Reading an antibody interface on a CXXX repeat peptide modification system protein, one variant at a time

Target, a CXXX repeat peptide modification system protein from Eubacteriales (possibly one domain of it): MMNHIKVGKVTVAEKNFMLPIYNRRASLEELILTVSEKVHPDLYGKINNDLASTRIEYDNWWQKMQQKYSWKVNQNGYWIMDFNTCEVMLNEECEQANV
Starting antibody Fv, heavy chain (HC) then light chain (LC): VH: QVQLVQSGAEVKKPGSSVKVSCKASGGTFSRYAIGWVRQAPGQGLEWVGSVFFSTGTANYARKFQGRVTITADKSSNIAYMELTSLRFEDTAVYYCARLRRSLSFGFDEYFGSRMDVWGQGTTVTVSS VL: QSALTQPPSASGSPGQSVTISCTGTYNEFVNLNYVSWYQQHAGKVPKLMIFEVRFRASGVPDRFSGSKSGNTASLTVSGLQAEDEADYYCSSVGILKPVLVFGGGTKLTVL

Numbering runs straight along each chain as shown, not in an antibody scheme. Residues marked HC or LC belong to the binder; the rest belong to the target. Every structure and every binding outcome here is computed, and nothing has been measured.

The site combines helix residues (Arg25, Asn48 to Gln67), a strand (Gly77 to Ile80, plus Glu93) and loops around Val73 to Asn76 and Cys94 to Asn98. In the starting model the long CDR-H3 lies along the strand, with HC Leu103 beside Trp79 and HC Arg100 and HC Arg114 reaching Gln75. The light chain covers the helices: CDR-L1 sits near Asp59, CDR-L2 near Gln66 and Gln67, CDR-L3 near Ala52. The starting design is the first parent, and a variant replaces the parent only if it is predicted to bind better.

The first variant carries three mutations: HC Tyr32Asp, HC Arg100Pro and LC Val53His. It is predicted to bind far worse, so the parent stays. In the parent, the HC Arg100 side chain hydrogen-bonds to the backbone of Gln75 and to Asn76, HC Tyr32 lies at the edge of Glu93 and Glu95, and LC Val53 rests on Gln63. The variant has no reliable modelled placement, so its new contacts can't be read. A likely factor is charge, since Asp32 would put a negative group near two glutamates, but the three mutations can't be separated.

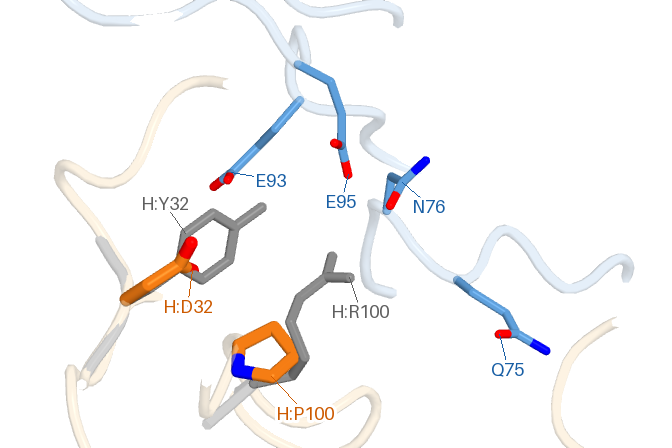
HC Arg100Pro and HC Tyr32Asp laid onto the earlier design's pose, with old side chains gray, new ones orange, and target residues Gln75, Asn76, Glu93 and Glu95 blue. Each close-up shows one of several predicted models, with close polar atoms joined by dashes; the description keeps to bonds found in a majority of the models.

Next come HC Phe111Glu in CDR-H3 and LC Ile95Val in CDR-L3. Together they are predicted to bind better, and this variant becomes the parent. HC Phe111 had no steady contact with the target, whereas Glu111 forms a salt bridge with Arg25. LC Val95 still packs against Ala52 and Ile56, and its backbone now hydrogen-bonds to Arg55. Nearby, HC Phe107 picks up Tyr22, Ala26 and Tyr58. The new pairing of opposite charges probably contributes, though the share of each mutation is unknown.

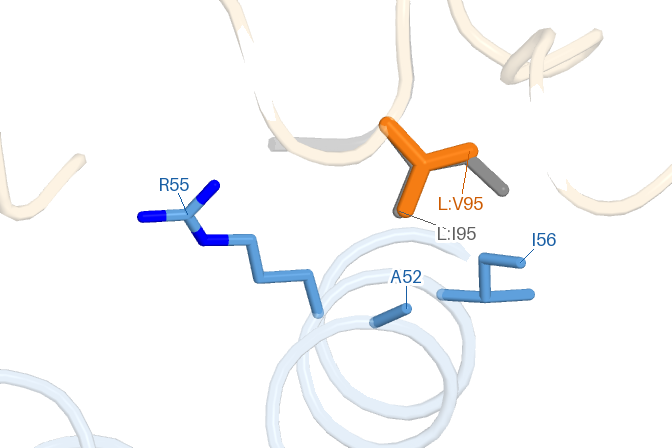
LC Ile95Val beside target residues Ala52, Arg55 and Ile56.

HC Phe105Ser and LC Arg56Thr make up the following variant. The prediction is about level with the parent, which is kept. HC Phe105 packs on Tyr78 and Ile80, and its backbone hydrogen-bonds to Tyr58 and Trp79; Ser105 only grazes all four. LC Thr56 keeps the hydrogen bond to Gln75, as might be expected of a bond made by the binder's backbone. Why losing so much at 105 costs so little isn't explained by the contacts.

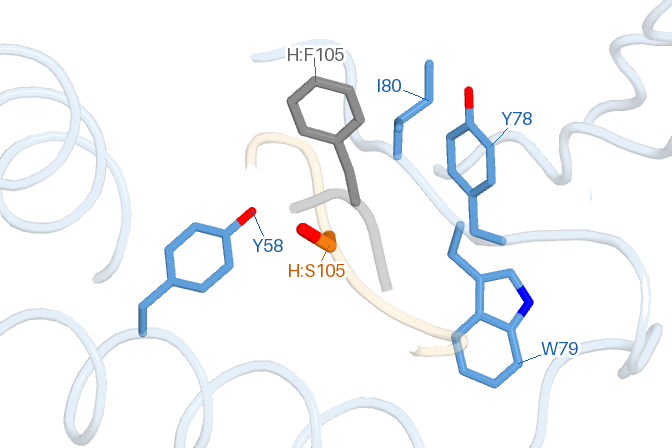
HC Phe105Ser with target residues Tyr58, Tyr78, Trp79 and Ile80.

Another variant combines HC Gly26Ser, LC Phe55Tyr and LC Val95Trp. It is expected to hurt binding badly, and the parent stands. HC residue 26 has no steady contact either way, and LC Tyr55 keeps the packing of Phe55 on Gln66, Val73 and Trp79. The clear change is at LC 95: Trp95 gives up Ala52, Ile56 and the backbone hydrogen bond to Arg55, and rests on Asn49 instead. HC Phe107 also loses Ala26 and Tyr58. Tryptophan is probably too large for the place valine fills.

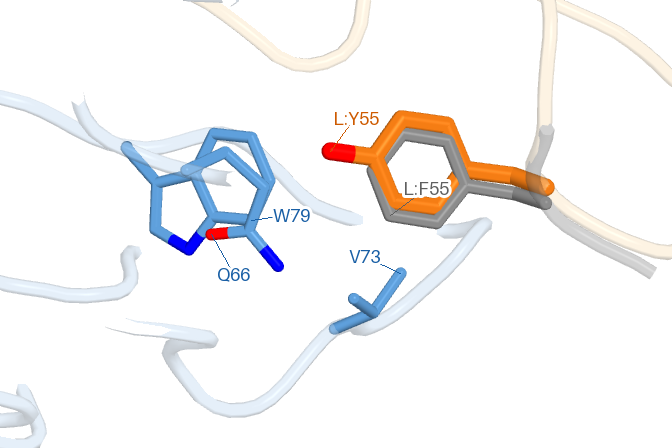
LC Phe55Tyr with target residues Gln66, Val73 and Trp79.

Now take HC Gly106Pro with LC Phe51Trp. This pair is predicted to bind worse, so the parent remains. On paper both gain: Pro106 packs on Tyr78, and Trp51 adds Val73 to the Gln75 contact of Phe51. HC Arg98 and Arg100 also gain salt bridges with Glu95, and HC Arg101 gains one with Glu93. Against that, neighboring HC Phe105 loses its backbone hydrogen bonds to Tyr58 and Trp79 and its packing on Tyr78. Proline stiffens the backbone, which may have disturbed that stretch of CDR-H3.

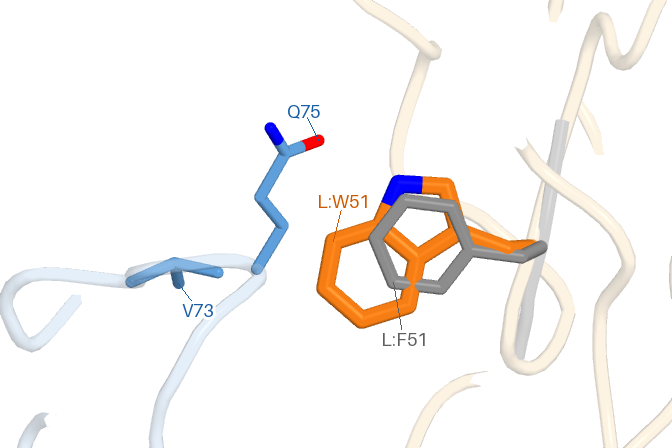
LC Phe51Trp with target residues Val73 and Gln75.

In the next variant the mutations are HC Leu103Gln and LC Arg54Tyr. The predicted loss is large, and the parent is unchanged. HC Leu103 packs on Val73 and Trp79 and pairs backbone to backbone with Trp79, while LC Arg54 lies on Gln66 and Gln67. Neither replacement has a dependable modelled position. The likelier problem is a polar glutamine facing the greasy surface of Val73 and Trp79, but the tyrosine may share the blame.

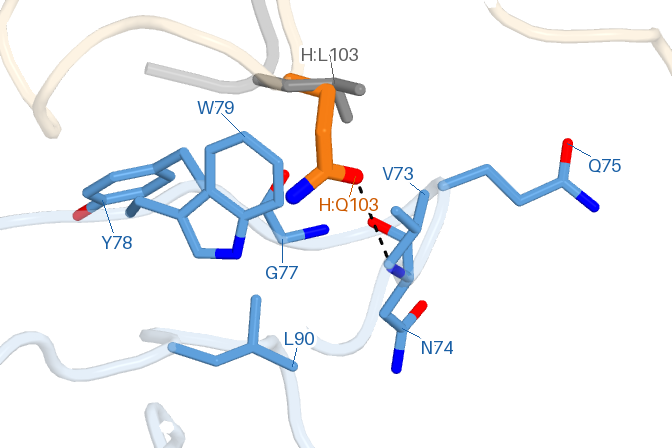
HC Leu103Gln among target residues Val73, Asn74, Gln75, Gly77, Tyr78, Trp79 and Leu90.

Two light-chain mutations follow, Asn33Tyr and Phe55Thr. Binding is again predicted to be far worse, with no change of parent. LC Asn33 packs on Asp59 and Gln63, hydrogen-bonds to Asn60, and makes a backbone hydrogen bond to Gln63. LC Phe55 covers Gln66, Val73 and Trp79. The variant's own pose is too uncertain to interpret. Threonine offers much less nonpolar surface than phenylalanine, which may matter here, while the effect of Tyr33 stays unresolved.

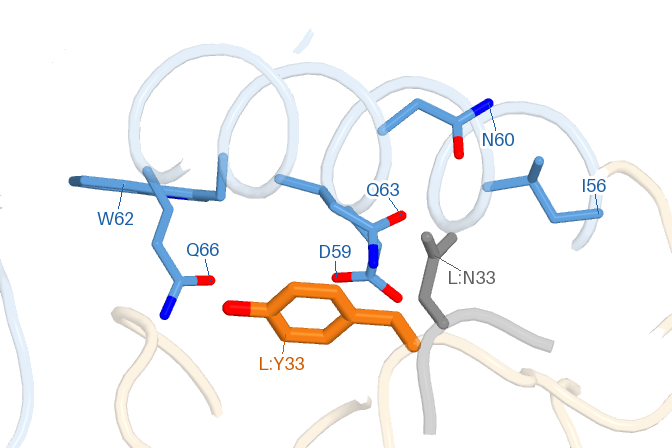
LC Asn33Tyr with target residues Ile56, Asp59, Asn60, Trp62, Gln63 and Gln66.

LC Asn33 changes again, this time as Asn33Thr alongside LC Tyr34Glu. The variant is predicted to bind worse, and the parent holds. Thr33 still packs on Asp59, Asn60 and Gln63 but loses the hydrogen bonds to Asn60 and Gln63. Tyr34 had packed on Asp59 and hydrogen-bonded to it; Glu34 sets a second negative charge close by. New contacts elsewhere, HC Arg100 with Glu93 and LC Arg54 with Gln66, don't make up for this in the prediction. Repulsion between Glu34 and Asp59 is a reasonable partial explanation.

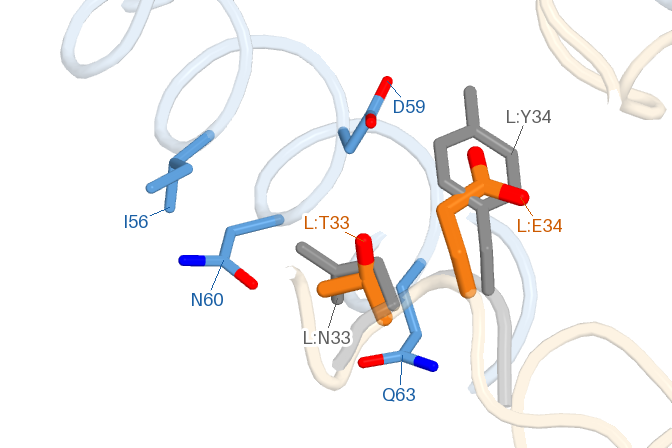
LC Asn33Thr and LC Tyr34Glu with target residues Ile56, Asp59, Asn60 and Gln63.

LC Asn31Thr and LC Asn33Gly form the next pair. They are expected to hurt badly, and the parent is kept. Asn31 hydrogen-bonds to Asp59 in the parent, and Asn33 has the contacts already described. With no trustworthy pose for the variant, the inference rests on what is removed: glycine has no side chain to replace the asparagine's hydrogen bond to Asn60.

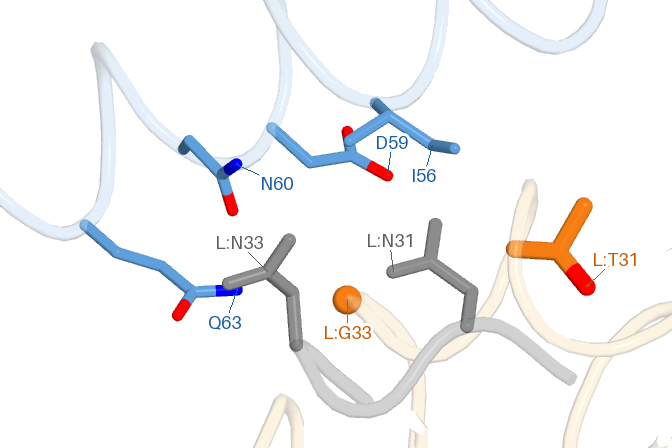
LC Asn33Gly and LC Asn31Thr with target residues Ile56, Asp59, Asn60 and Gln63.

The next variant has HC Arg114Tyr and LC Val95Ile, the latter restoring the starting residue. It is predicted to bind worse, leaving the parent in place. Ile95 keeps every contact of Val95: Ala52, Ile56 and the backbone hydrogen bond to Arg55. At HC 114, arginine's side chain hydrogen-bonds to the backbone of Gln75, but tyrosine hardly touches that residue. HC Phe105 and Phe107 also lose some packing. The lost hydrogen bond is the more visible cause, though the isoleucine isn't cleared.

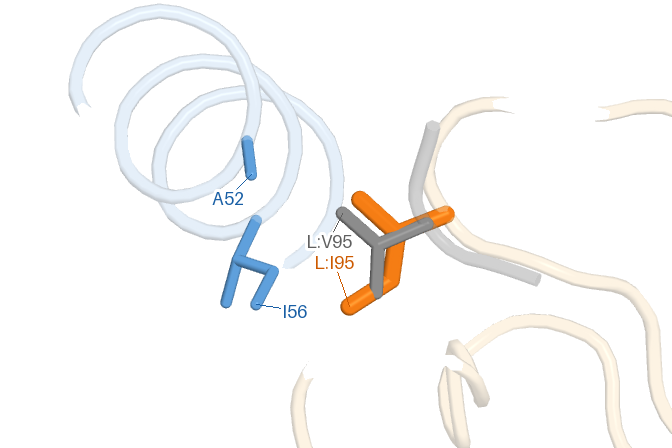
LC Val95Ile with target residues Ala52 and Ile56.

Three mutations come together next: HC Phe105Leu, HC Glu111Gln and LC Asn33Lys. This variant is predicted to bind far worse than the parent, which stays. It replaces the residues that touch Tyr58, Tyr78, Trp79 and Ile80 (Phe105), Arg25 (Glu111), and Asp59, Asn60 and Gln63 (Asn33). Its modelled pose can't be relied on. Neutral glutamine can't form the salt bridge that Glu111 makes with Arg25, which may be part of the loss; the contributions of the other two are unclear.

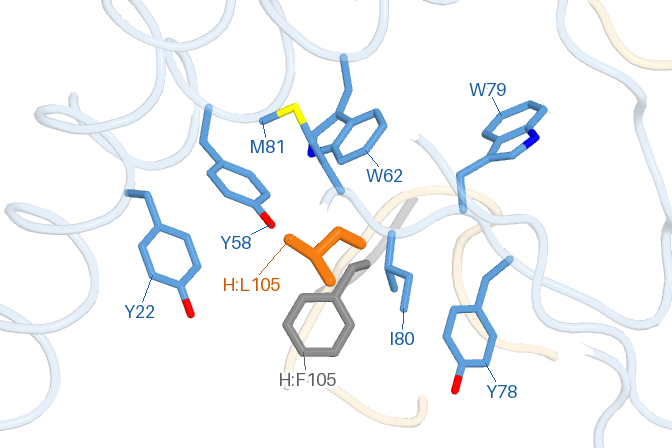
HC Phe105Leu with target residues Tyr22, Tyr58, Trp62, Tyr78, Trp79, Ile80 and Met81.

Another triple has HC Gly27Ser, LC Leu96Phe and LC Lys97Gln. It is predicted to bind better and becomes the new parent. Positions HC 27 and LC 97 show no steady target contact before or after. LC Leu96 packs on Asn48 and Ala52, and Phe96 adds Asn49. Two contacts with Glu93, from HC Arg31 and HC Tyr32, disappear. The larger aromatic ring probably covers the helix better, but the other mutations may also contribute.

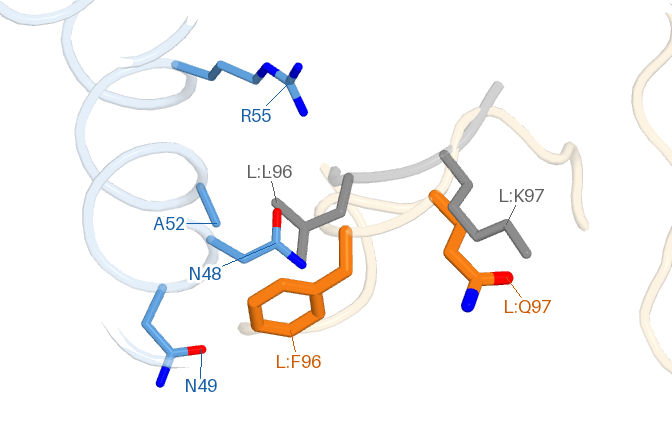
LC Leu96Phe and LC Lys97Gln with target residues Asn48, Asn49, Ala52 and Arg55.

With that parent, the next variant carries HC Leu103Met and LC Tyr34Arg. The pair is expected to help, and it becomes the parent in turn. Met103 keeps the packing on Val73 and Trp79 and the backbone pairing with Trp79. Arg34 exchanges tyrosine's hydrogen bond and packing for a salt bridge with Asp59. HC Ser27 now touches Glu95, and HC Phe105 shifts from Tyr78 toward Asp59. Opposite charges at LC 34 and Asp59 are the likeliest gain, in keeping with the poorer prediction for the variant with Glu34.

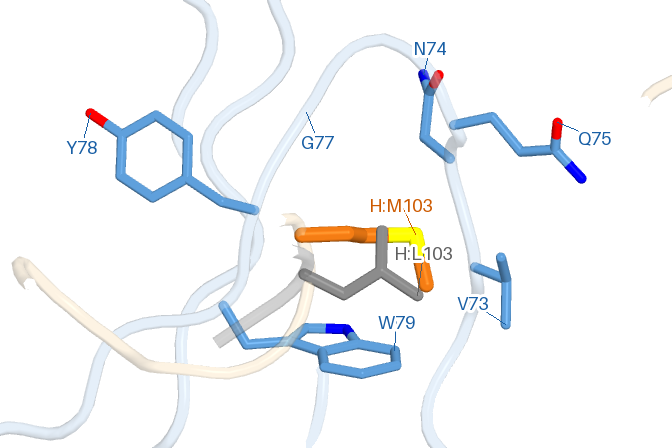
HC Leu103Met with target residues Val73, Asn74, Gln75, Gly77, Tyr78 and Trp79.

HC Phe105Tyr and HC Asp108Tyr follow. Predicted binding is far worse, and the parent stays. Tyr105 looks well placed: it hydrogen-bonds to Asp59 and the backbone of Arg55, and keeps its own backbone bond to Tyr58. Asp108, however, had a salt bridge with Arg25 and packed on Arg25 and Tyr58, despite lying near the like-charged Asp59; Tyr108 has no steady contact. The backbone pairing of HC Gly106 with Trp79 is lost too. Losing the negative partner of Arg25 is a plausible cause.

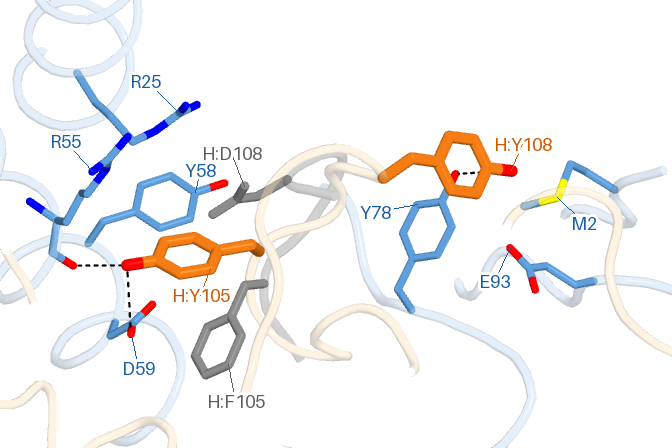
HC Phe105Tyr and HC Asp108Tyr with target residues Met2, Arg25, Arg55, Tyr58, Asp59, Tyr78 and Glu93.

HC Asp108Tyr appears again, now with LC Phe96Leu. This variant too is predicted to bind far worse, and the parent is retained. Leu96 still packs on Asn48 and Ala52 and adds Leu51, so its contacts look sound. Tyr108 again makes no steady contact, and the salt bridge with Arg25 is gone. That both variants with Tyr108 fall so far points toward this position, without isolating it.

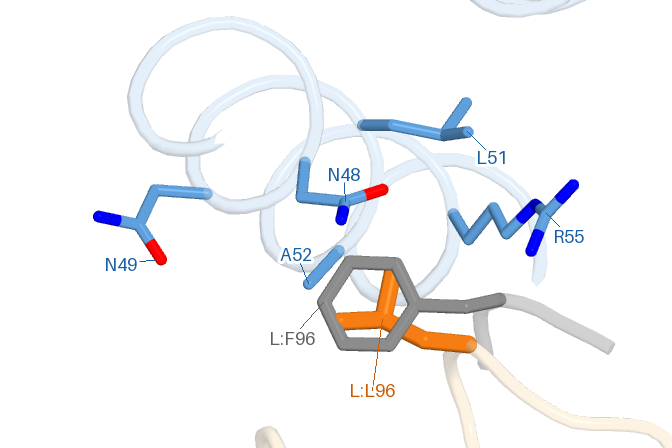
LC Phe96Leu with target residues Asn48, Asn49, Leu51, Ala52 and Arg55.

The best design overall is therefore the variant with HC Leu103Met and LC Tyr34Arg, which also carries HC Gly27Ser and Phe111Glu, and LC Ile95Val, Leu96Phe and Lys97Gln. It is predicted to bind far better than the starting design.

Best design, heavy chain then light chain: VH: QVQLVQSGAEVKKPGSSVKVSCKASGSTFSRYAIGWVRQAPGQGLEWVGSVFFSTGTANYARKFQGRVTITADKSSNIAYMELTSLRFEDTAVYYCARLRRSMSFGFDEYEGSRMDVWGQGTTVTVSS VL: QSALTQPPSASGSPGQSVTISCTGTYNEFVNLNRVSWYQQHAGKVPKLMIFEVRFRASGVPDRFSGSKSGNTASLTVSGLQAEDEADYYCSSVGVFQPVLVFGGGTKLTVL

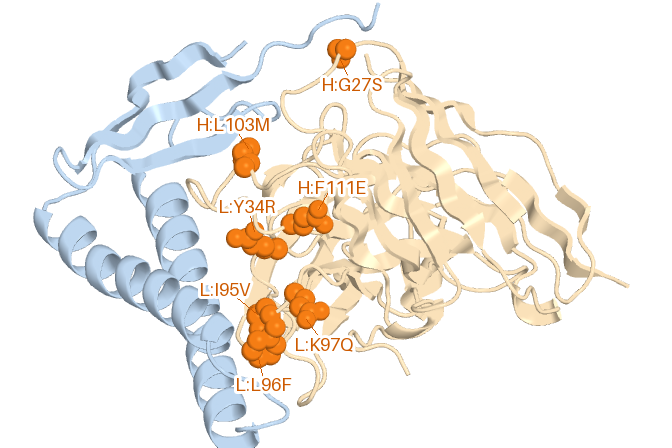
The whole final complex, with the target pale blue, the binder pale orange, and the side chains that differ from the start shown as orange spheres.

What does this target want from a binder? The predictions favor a heavy chain that lays a nonpolar side chain, leucine or methionine, at 103 against Val73 and Trp79, and keeps arginines at 100 and 114 to hydrogen-bond around Gln75 and Asn76. They also favor an acid facing Arg25. In the final model Asp108 fills that role, while Glu111 no longer shows a steady contact, so the lasting value of Glu111 is uncertain. HC 105 is harder to read: serine comes out level, while leucine and tyrosine appear only in poor combinations.

On the light chain, they favor asparagine at 33, where all four replacements occur in poorer variants, always with other mutations. Arginine suits 34, opposite Asp59. A modest nonpolar residue such as valine suits 95, and phenylalanine looks good at 96 and at 55, where it covers Gln66 and Trp79.

The things to avoid are negative charge beside Asp59 at LC 34 or near Glu93 and Glu95, tryptophan at LC 95, a polar side chain at HC 103, and proline at HC 100 or 106. Most of these mutations came in company, so each is a lean from the predictions, not a rule.